Side-chain replacements in an antibody against a Pseudooceanicola nuclease

The surface covered by this antibody Fv was a largely helical patch of a Pseudooceanicola nuclease, with acidic, basic and nonpolar side chains bordered by loops. The structures and binding effects described here came from computation, not measurement.

Target sequence, possibly one domain of the protein: MRLIPLIMCLLVTPVVAEDKVHRLAITGDTLIVDNTTIRLKDTECPPFTTDEGRAAKLLVTAMLRAPLVECAYVDGPDGNVGDCIYRTTKLAQRARSMVDELRKRNLCQPRTSL

Starting antibody: VH: DVQLQESGPSLVKPSQTLSLTCSVTGDSIAYDFSSWIRKFPGNRLEYMGFVFIMGLRGYNPSLKSRISITRDTSKNQYYLDLNSVTTEDTATYYCANRSSGYWGQGTLVTVSA VL: DIVLTQSPATLSVTPGNSVSLSCRASQSVSKYLHWYQQKSHESPRLLIKYASQSVSGIPSRFSGSGSGTDFTLSINSVETEDFGMYFCQQSWVSPKTFGGGTKLEIK

A model of the two together, with the target as the first chain:
């Protein structure tokens, strides 16, 4: 669990601090969660100067603002690579993959199809 | 199959607002760019702009504050408003979805007094 | 704005022969160059995306190449249904822009 847990034992303990998890989209395929840079797996988004690149960054920014966000990644030669899931509300039963949401909107290319 | 259909007036007087509707069937507009493109007499194409999720939109600077593109995902429709038209806005107007490369059939709008 | 210059303006060809259409950008558009076909009284349709990627439902006789500023659409063994207008379009820099078109006509 990468979010500050409500148990308060694993990270900074104040309940108020839990609401201040810092999440930022650098680009559509690169994001920062709690000072960790994560590159989305199998995803290559256009640069920010394009309409599609701006849309991808905005979409990831919106997904990072969801009430529940959990990321999983592995450290490799090109840094941390992985995915994040989110729920649109705390009561939503379905988690959604950020990689999948970008793919559905055809904003970014699969990296493995080079 | 995705289908797009433009609708609206075919004749507009100068200084008025041109308002068009794009009706989309076969897919949801919620997940794609909703774009307007126009073709002038003489086959010159101009990308007018788009609307996407969360109010994201981009307009051709040549149209500046005259253009507004909006959408209603519950009706699966999106709209073009072009203010203060002149005879130079006479063109065939297309709505287009970005991902699949589908365009509507186009609607000719003539601006004349 | 990025200007796309298409040449030739008109290309006459006998069916069965192969042709190449040129699109030249005023500055680099990387691979963000797409090709559209518009036949008389029809809406445009996408033929090639990202310079060279195929599009589902488009005959394999259509292919694209190039990157940066110089791009080519090739039609191998032109068929009578291929006559019409061809436009290139860039999506690298906003606003998106189109070329002036090449008319492909029967010789």
């Amino acid at each position: 669990m990468r979010l500050i847990p409500l148990i308060m034992c694993l990270l900074v303990t104040p309940v108020v601090a839990e609401d201040k998890v810092h999440r930022l989209a650098i680009t559509g395929d690169t994001l920062i969660v709690d000072n960790t840079t994560i590159r989305l797996k199998d995803t290559e988004c256009p640069p920010f100067t394009t309409d599609e690149g701006r849309a991808a960054k905005l979409l990831v920014t919106a997904m990072l603002r969801a009430p529940l966000v959990e990321c999983a990644y592995v450290d490799g030669p090109d840094g941390n690579v992985g995915d994040c899931i989110y729920r649109t509300t705390k009561l939503a039963q379905r988690a959604r993959s950020m990689v999948d949401e970008l793919r559905k909107r055809n904003l970014c290319q699969p990296r493995t199809s080079l | 199959d995705v289908q797009l259909q433009e609708s609206g007036p075919s004749l507009v007087k100068p200084s008025q607002t041109l308002s068009l509707t794009c009706s989309v069937t076969g897919d949801s507009i919620a997940y794609d760019f909703s774009s307007w493109i126009r073709k002038f007499p003489g086959n010159r194409l101009e990308y007018m702009g788009f609307v996407f999720i969360m109010g994201l939109r981009g307009y051709n600077p040549s149209l500046k504050s005259r253009i507004s593109i909006t959408r209603d995902t519950s009706k699966n429709q999106y709209y073009l408003d072009l203010n203060s038209v002149t005879t130079e806005d006479t063109a065939t107007y297309y709505c287009a979805n970005r991902s699949s490369g589908y365009w509507g059939q186009g609607t000719l709008v003539t601006v004349s007094a | 704005d990025i200007v796309l210059t298409q040449s030739p303006a008109t290309l006459s060809v006998t069916p069965g022969n192969s042709v190449s259409l040129s699109c030249r950008a005023s500055q680099s558009v990387s691979k963000y160059l797409h090709w559209y076909q518009q036949k008389s009284h029809e809406s445009p349709r996408l033929l090639i995306k990202y310079a060279s990627q195929s599009v589902s439902g488009i005959p394999s006789r259509f292919s694209g190449s190039g990157s940066g500023t110089d791009f080519t659409l090739s039609i191998n063994s032109v068929e009578t249904e291929d006559f019409g207008m061809y436009f290139c379009q860039q999506s690298w820099v906003s606003p998106k822009t189109f070329g002036g078109g090449t008319k492909l006509e029967i010789k």

Numbering is sequential along each chain. Antibody residues are marked VH or VL, and each mutant was compared with the parent sequence, the best design up to that point.

The first mutant combined VH F52W, L56I and R98Y. In CDR-H2, VH F52 had rested on target A55, and VH L56 on target A55 and L58. In CDR-H3, VH R98 had formed a salt bridge with target E52 and a hydrogen bond to the target N106 backbone. With these replacements, predicted binding ended up far worse. No reliable complex emerged, so no single replacement could be blamed, and the parent was kept.

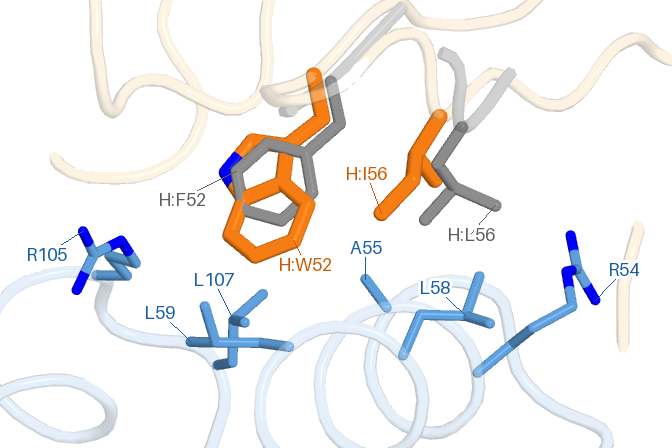
VH F52W and L56I near target A55, L58 and L59, with old side chains gray, new ones orange and target residues blue. Dashes in these pictures mark polar contacts in a single prediction; the text counts only contacts that most of the models share.

VH F50Y added a hydroxyl to a CDR-H2 ring that lay against target D51. The mutant's computed affinity seemed lower than the parent's. The tyrosine kept that contact and hydrogen-bonded to target R54, but the bond may not have repaid the cost of taking the hydroxyl out of water. Phenylalanine stayed.

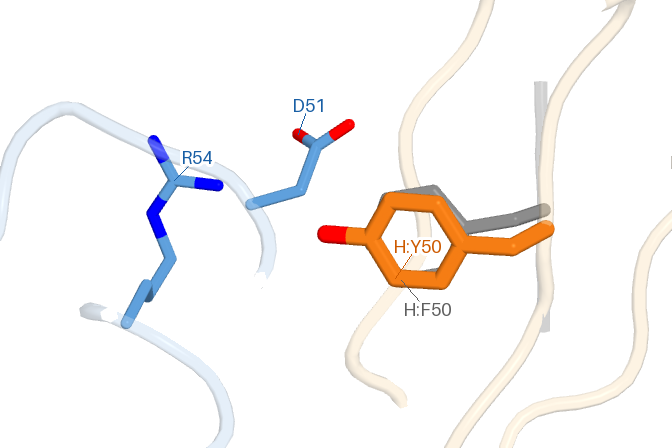
VH F50Y with target D51 and R54.

VH L56V shortened the side chain touching target A55 and L58. Set against the parent, this mutant was predicted to be a far weaker binder and was dropped. Its placement on the target was uncertain. Valine, like the earlier isoleucine, branches next to the backbone and may have lacked the reach or shape to lie along the helix.

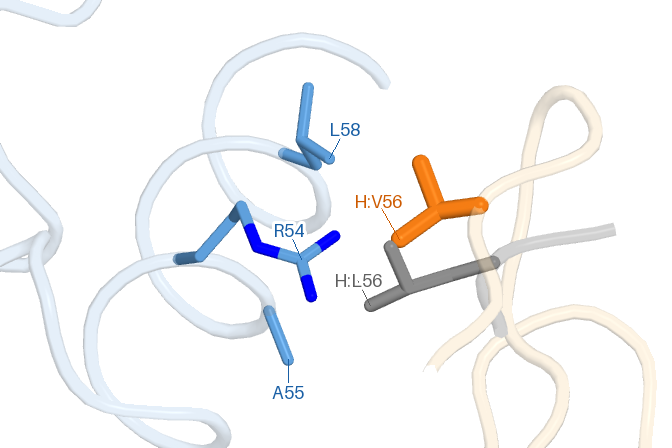
VH L56V with target R54, A55 and L58.

VH F52L exchanged the ring over target A55 for an aliphatic side chain. Modelled binding ended up worse, and the parent stood. No dependable pose was found, though a flat ring plausibly covered the small alanine better than leucine could.

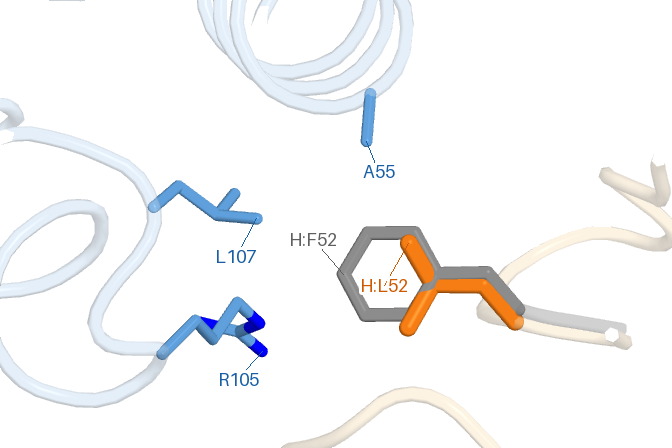
VH F52L with target A55, R105 and L107.

Next came VH Y31F and L56M with VL S30D. VH Y31, in CDR-H1, had leaned on target R105 and VH L56 on target A55 and L58, while VL S30, in CDR-L1, had no lasting contact. Predicted affinity was far higher, and this mutant became the parent. VH F31 met target L59, and VH M56 stretched across target D51, R54, A55 and L58. VL D30 made no lasting contact either, and the VH R98 backbone gained a hydrogen bond to target N106. Flexible methionine and a less polar ring probably suited the helix, although the three effects could not be separated.

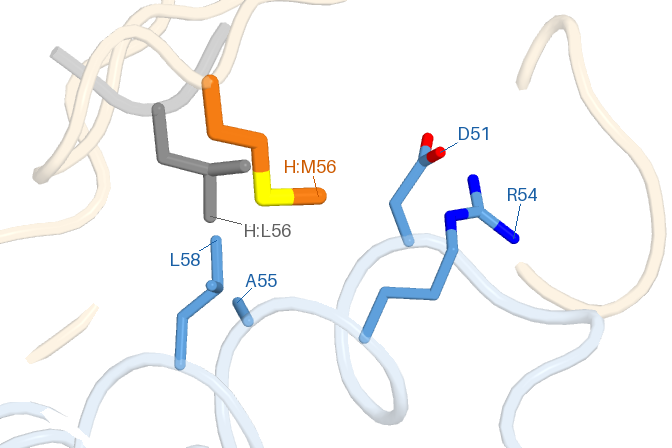
VH L56M with target D51, R54, A55 and L58.

VH F33Y altered a CDR-H1 ring that by then touched target D51, A55 and L107. The mutant was a stronger predicted binder and was carried forward. Tyrosine kept only the target A55 and L107 contacts. VH D32 gained a salt bridge with target R105, while VH R98 gave up its bridge to target E52 and its bond to the target N106 backbone, settling against the like-charged target K104. The gain may have come from this rearrangement, since the hydroxyl found no evident partner.

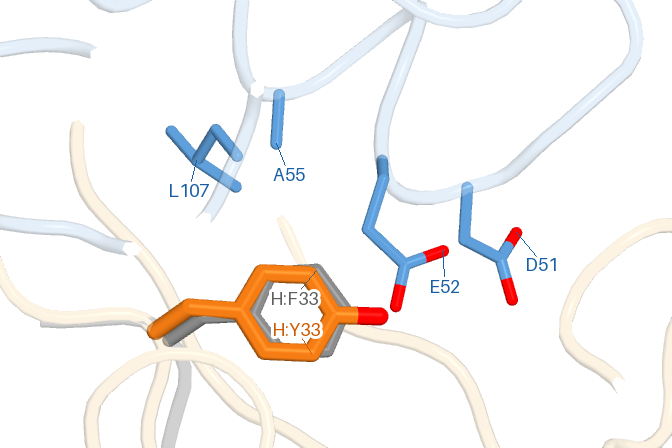
VH F33Y with target D51, E52, A55 and L107.

VH F31E was tried with VL Y50L and W92V. VH F31 had packed against target L59 and R105. VL Y50, in CDR-L2, had touched target Q109 and hydrogen-bonded to the target L107 backbone, and VL W92, in CDR-L3, had covered target P47 and T50. The antibody was computed to bind far worse, so none was kept. VH E31 formed salt bridges with target R96 and R105 but lay against nonpolar target L59 and near acidic target E101. VL L50 lost the hydrogen bond, and VL V92 only grazed target T50. An awkwardly placed charge and the loss of aromatic contacts could each have contributed.

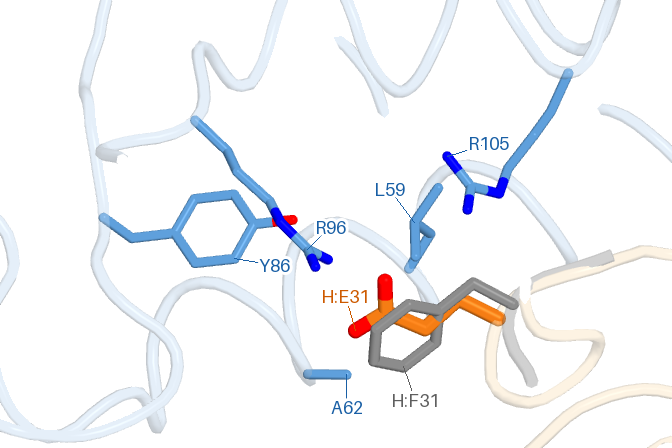
VH F31E with target L59, R96 and R105.

Another mutant joined VH Y33V and G101L with VL Y32T. VH Y33 had contacted target A55 and L107, VH G101 in CDR-H3 had skimmed target N106, and VL Y32 in CDR-L1 had rested on target P46 and P47. Computed affinity appeared higher, making this the new parent. VH V33 and L101 made only faint contacts, and VL T32 no persistent one. Elsewhere, hydrogen bonds formed from the VH S28 backbone to target R105, from VH S99 to target E52, and from VL K49 to target Q109, while a few contacts vanished, including a salt bridge from VL K31 to target E44. Removing two rings may have let the antibody seat differently, but no replacement was tested alone.

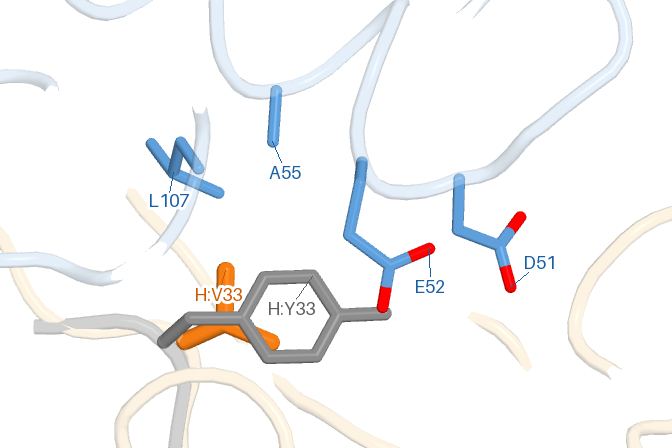
VH Y33V with target D51, E52, A55 and L107.

VL W92G removed the side chain lying on target P47. In the model, this mutant was roughly equivalent to the parent, which was retained. Glycine only brushed target T49 and T50, and VL S94 lost its hydrogen bond to target D51. The tryptophan apparently added little in this parent.

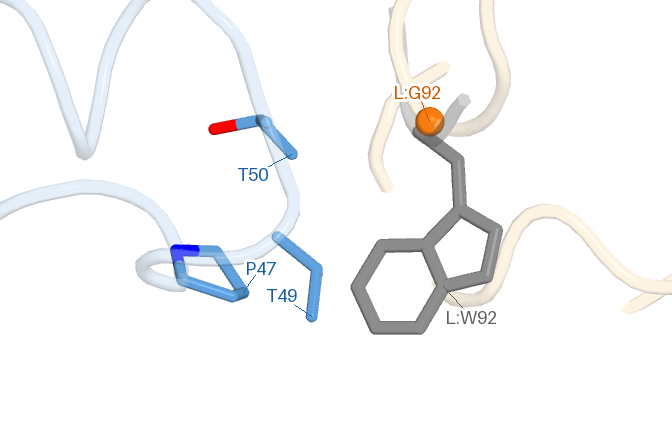
VL W92G with target P47, T49 and T50.

VH D27N, F50L and R98Y were made together. VH D27, in CDR-H1, had formed a salt bridge with target K104, and VH F50 had touched target D51. VH R98 had packed against target K104 and R105 despite their shared charge, its backbone bonding to target N106. Predicted binding ended up far worse, and the mutant was discarded. It gave no trustworthy pose from which to read a cause. Both mutants carrying VH R98Y had fared poorly, but each had other changes.

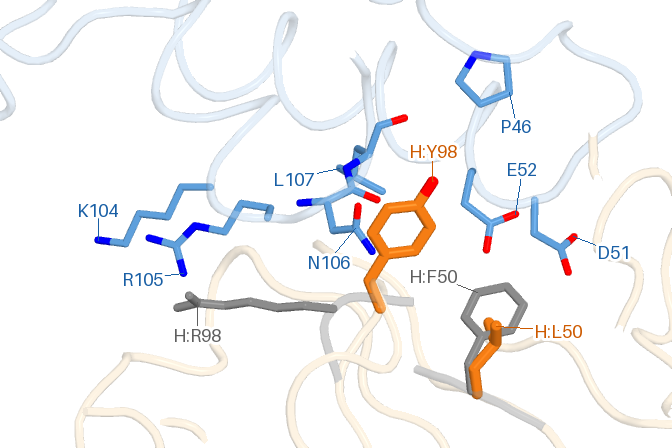
VH R98Y and F50L, laid onto the parent's pose, with target D51, E52, K104, R105 and N106.

VH F52L was then tried in the current parent, where the ring still sat on target A55. Modelled affinity again seemed lower, and phenylalanine stayed. Leucine reached target A55, but VH M54 lost contact with target T61, and VH M56 with target D51. The ring may therefore have helped position the rest of CDR-H2.

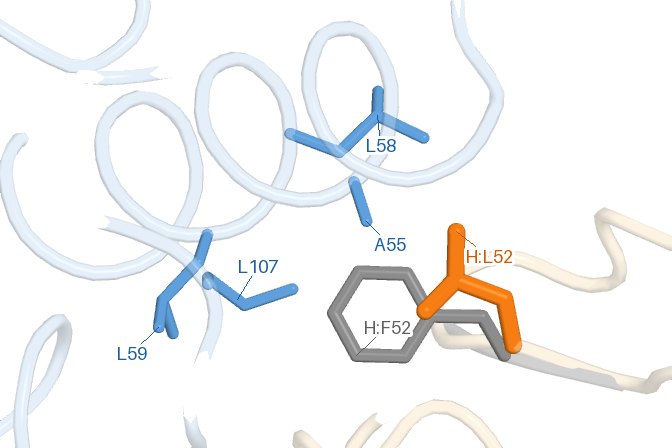
VH F52L with target A55, L58, L59 and L107.

VL T32L enlarged a residue with no regular target contact. The mutant was expected to be about as strong a binder as the parent and was not adopted. Leucine reached target T50, and VL K96 gained a salt bridge with target D51, but these additions were perhaps too exposed to matter.

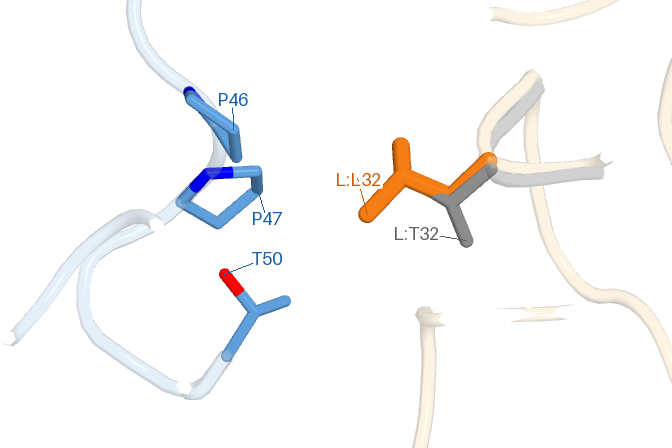
VL T32L with target P46, P47 and T50.

VH S99N and L101Y were combined with VL Q53R. VH S99, in CDR-H3, had hydrogen-bonded to target E52 and the target N106 backbone, VH L101 had grazed target N106, and VL Q53, in CDR-L2, had touched target Q109. Predicted binding ended up about as before, leaving the parent unchanged. VH N99 kept both bonds and added contacts with target N106, while VH Y101 remained peripheral. VL R53 added a salt bridge to target E44 and a bond to the target P110 backbone. The loss of backbone hydrogen bonds from VH S28 and R98 may have offset these gains.

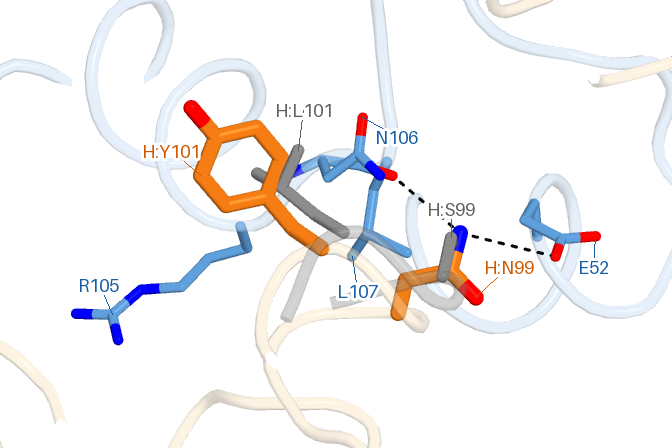
VH S99N and L101Y with target E52, R105, N106 and L107.

VH M54A trimmed a CDR-H2 side chain that spanned target T61, A62 and R65. Computed affinity seemed essentially the same, and the parent was kept. Alanine only skimmed target L58, suggesting that the methionine's contacts had been worth little.

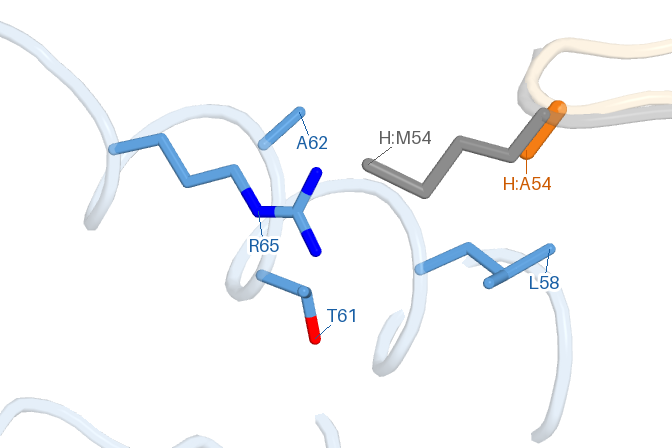
VH M54A with target L58, T61, A62 and R65.

VH M54V put a short, branched residue in place of that methionine on target T61, A62 and R65. This mutant was predicted to be a comparable binder, so methionine remained. Valine held no consistent contact, again suggesting a tolerant position.

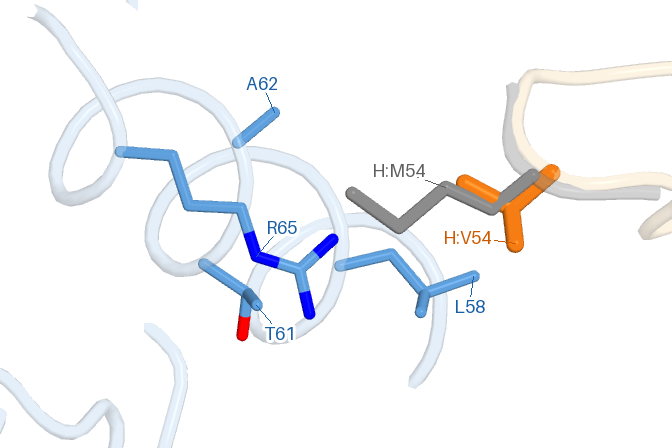
VH M54V with target L58, T61, A62 and R65.

The best design overall carried VH Y31F, F33V, L56M and G101L with VL S30D and Y32T. It was predicted to bind far better than the starting antibody, with a confidently modelled interface.

Final antibody: VH: DVQLQESGPSLVKPSQTLSLTCSVTGDSIAFDVSSWIRKFPGNRLEYMGFVFIMGMRGYNPSLKSRISITRDTSKNQYYLDLNSVTTEDTATYYCANRSSLYWGQGTLVTVSA VL: DIVLTQSPATLSVTPGNSVSLSCRASQSVDKTLHWYQQKSHESPRLLIKYASQSVSGIPSRFSGSGSGTDFTLSINSVETEDFGMYFCQQSWVSPKTFGGGTKLEIK

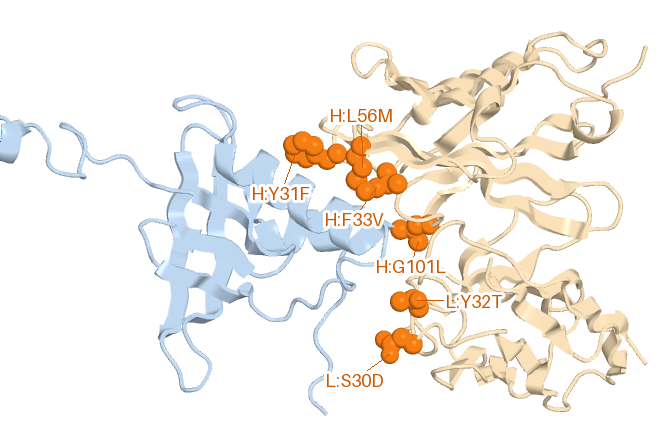
The final complex, with the target pale blue, the antibody pale orange and side chains that differ from the start as orange spheres.

The predictions favored nonpolar coverage of the target helix from D51 to L59. This meant phenylalanine at VH 50 and 52, over target D51 and A55, and a long, flexible side chain at VH 56. They also favored phenylalanine at VH 31, against target L59 and R105, though this and VH M56 were introduced only together. Polar contacts surrounded that core: VH D27 and D32 paired with target K104 and R105, VH S99 and VL K96 with target E52, and VH R98 and S99 with target N106. VH 54 and VL 92 tolerated small residues, and the best design needed no ring at VH 33 or VL 32.

The predictions argued against tyrosine at VH 50, leucine at VH 52 and valine at VH 56. Less certainly, because they appeared only in combinations, they disfavored glutamate at VH 31 and tyrosine at VH 98. An extra hydrogen bond or salt bridge was not in itself enough to improve predicted binding.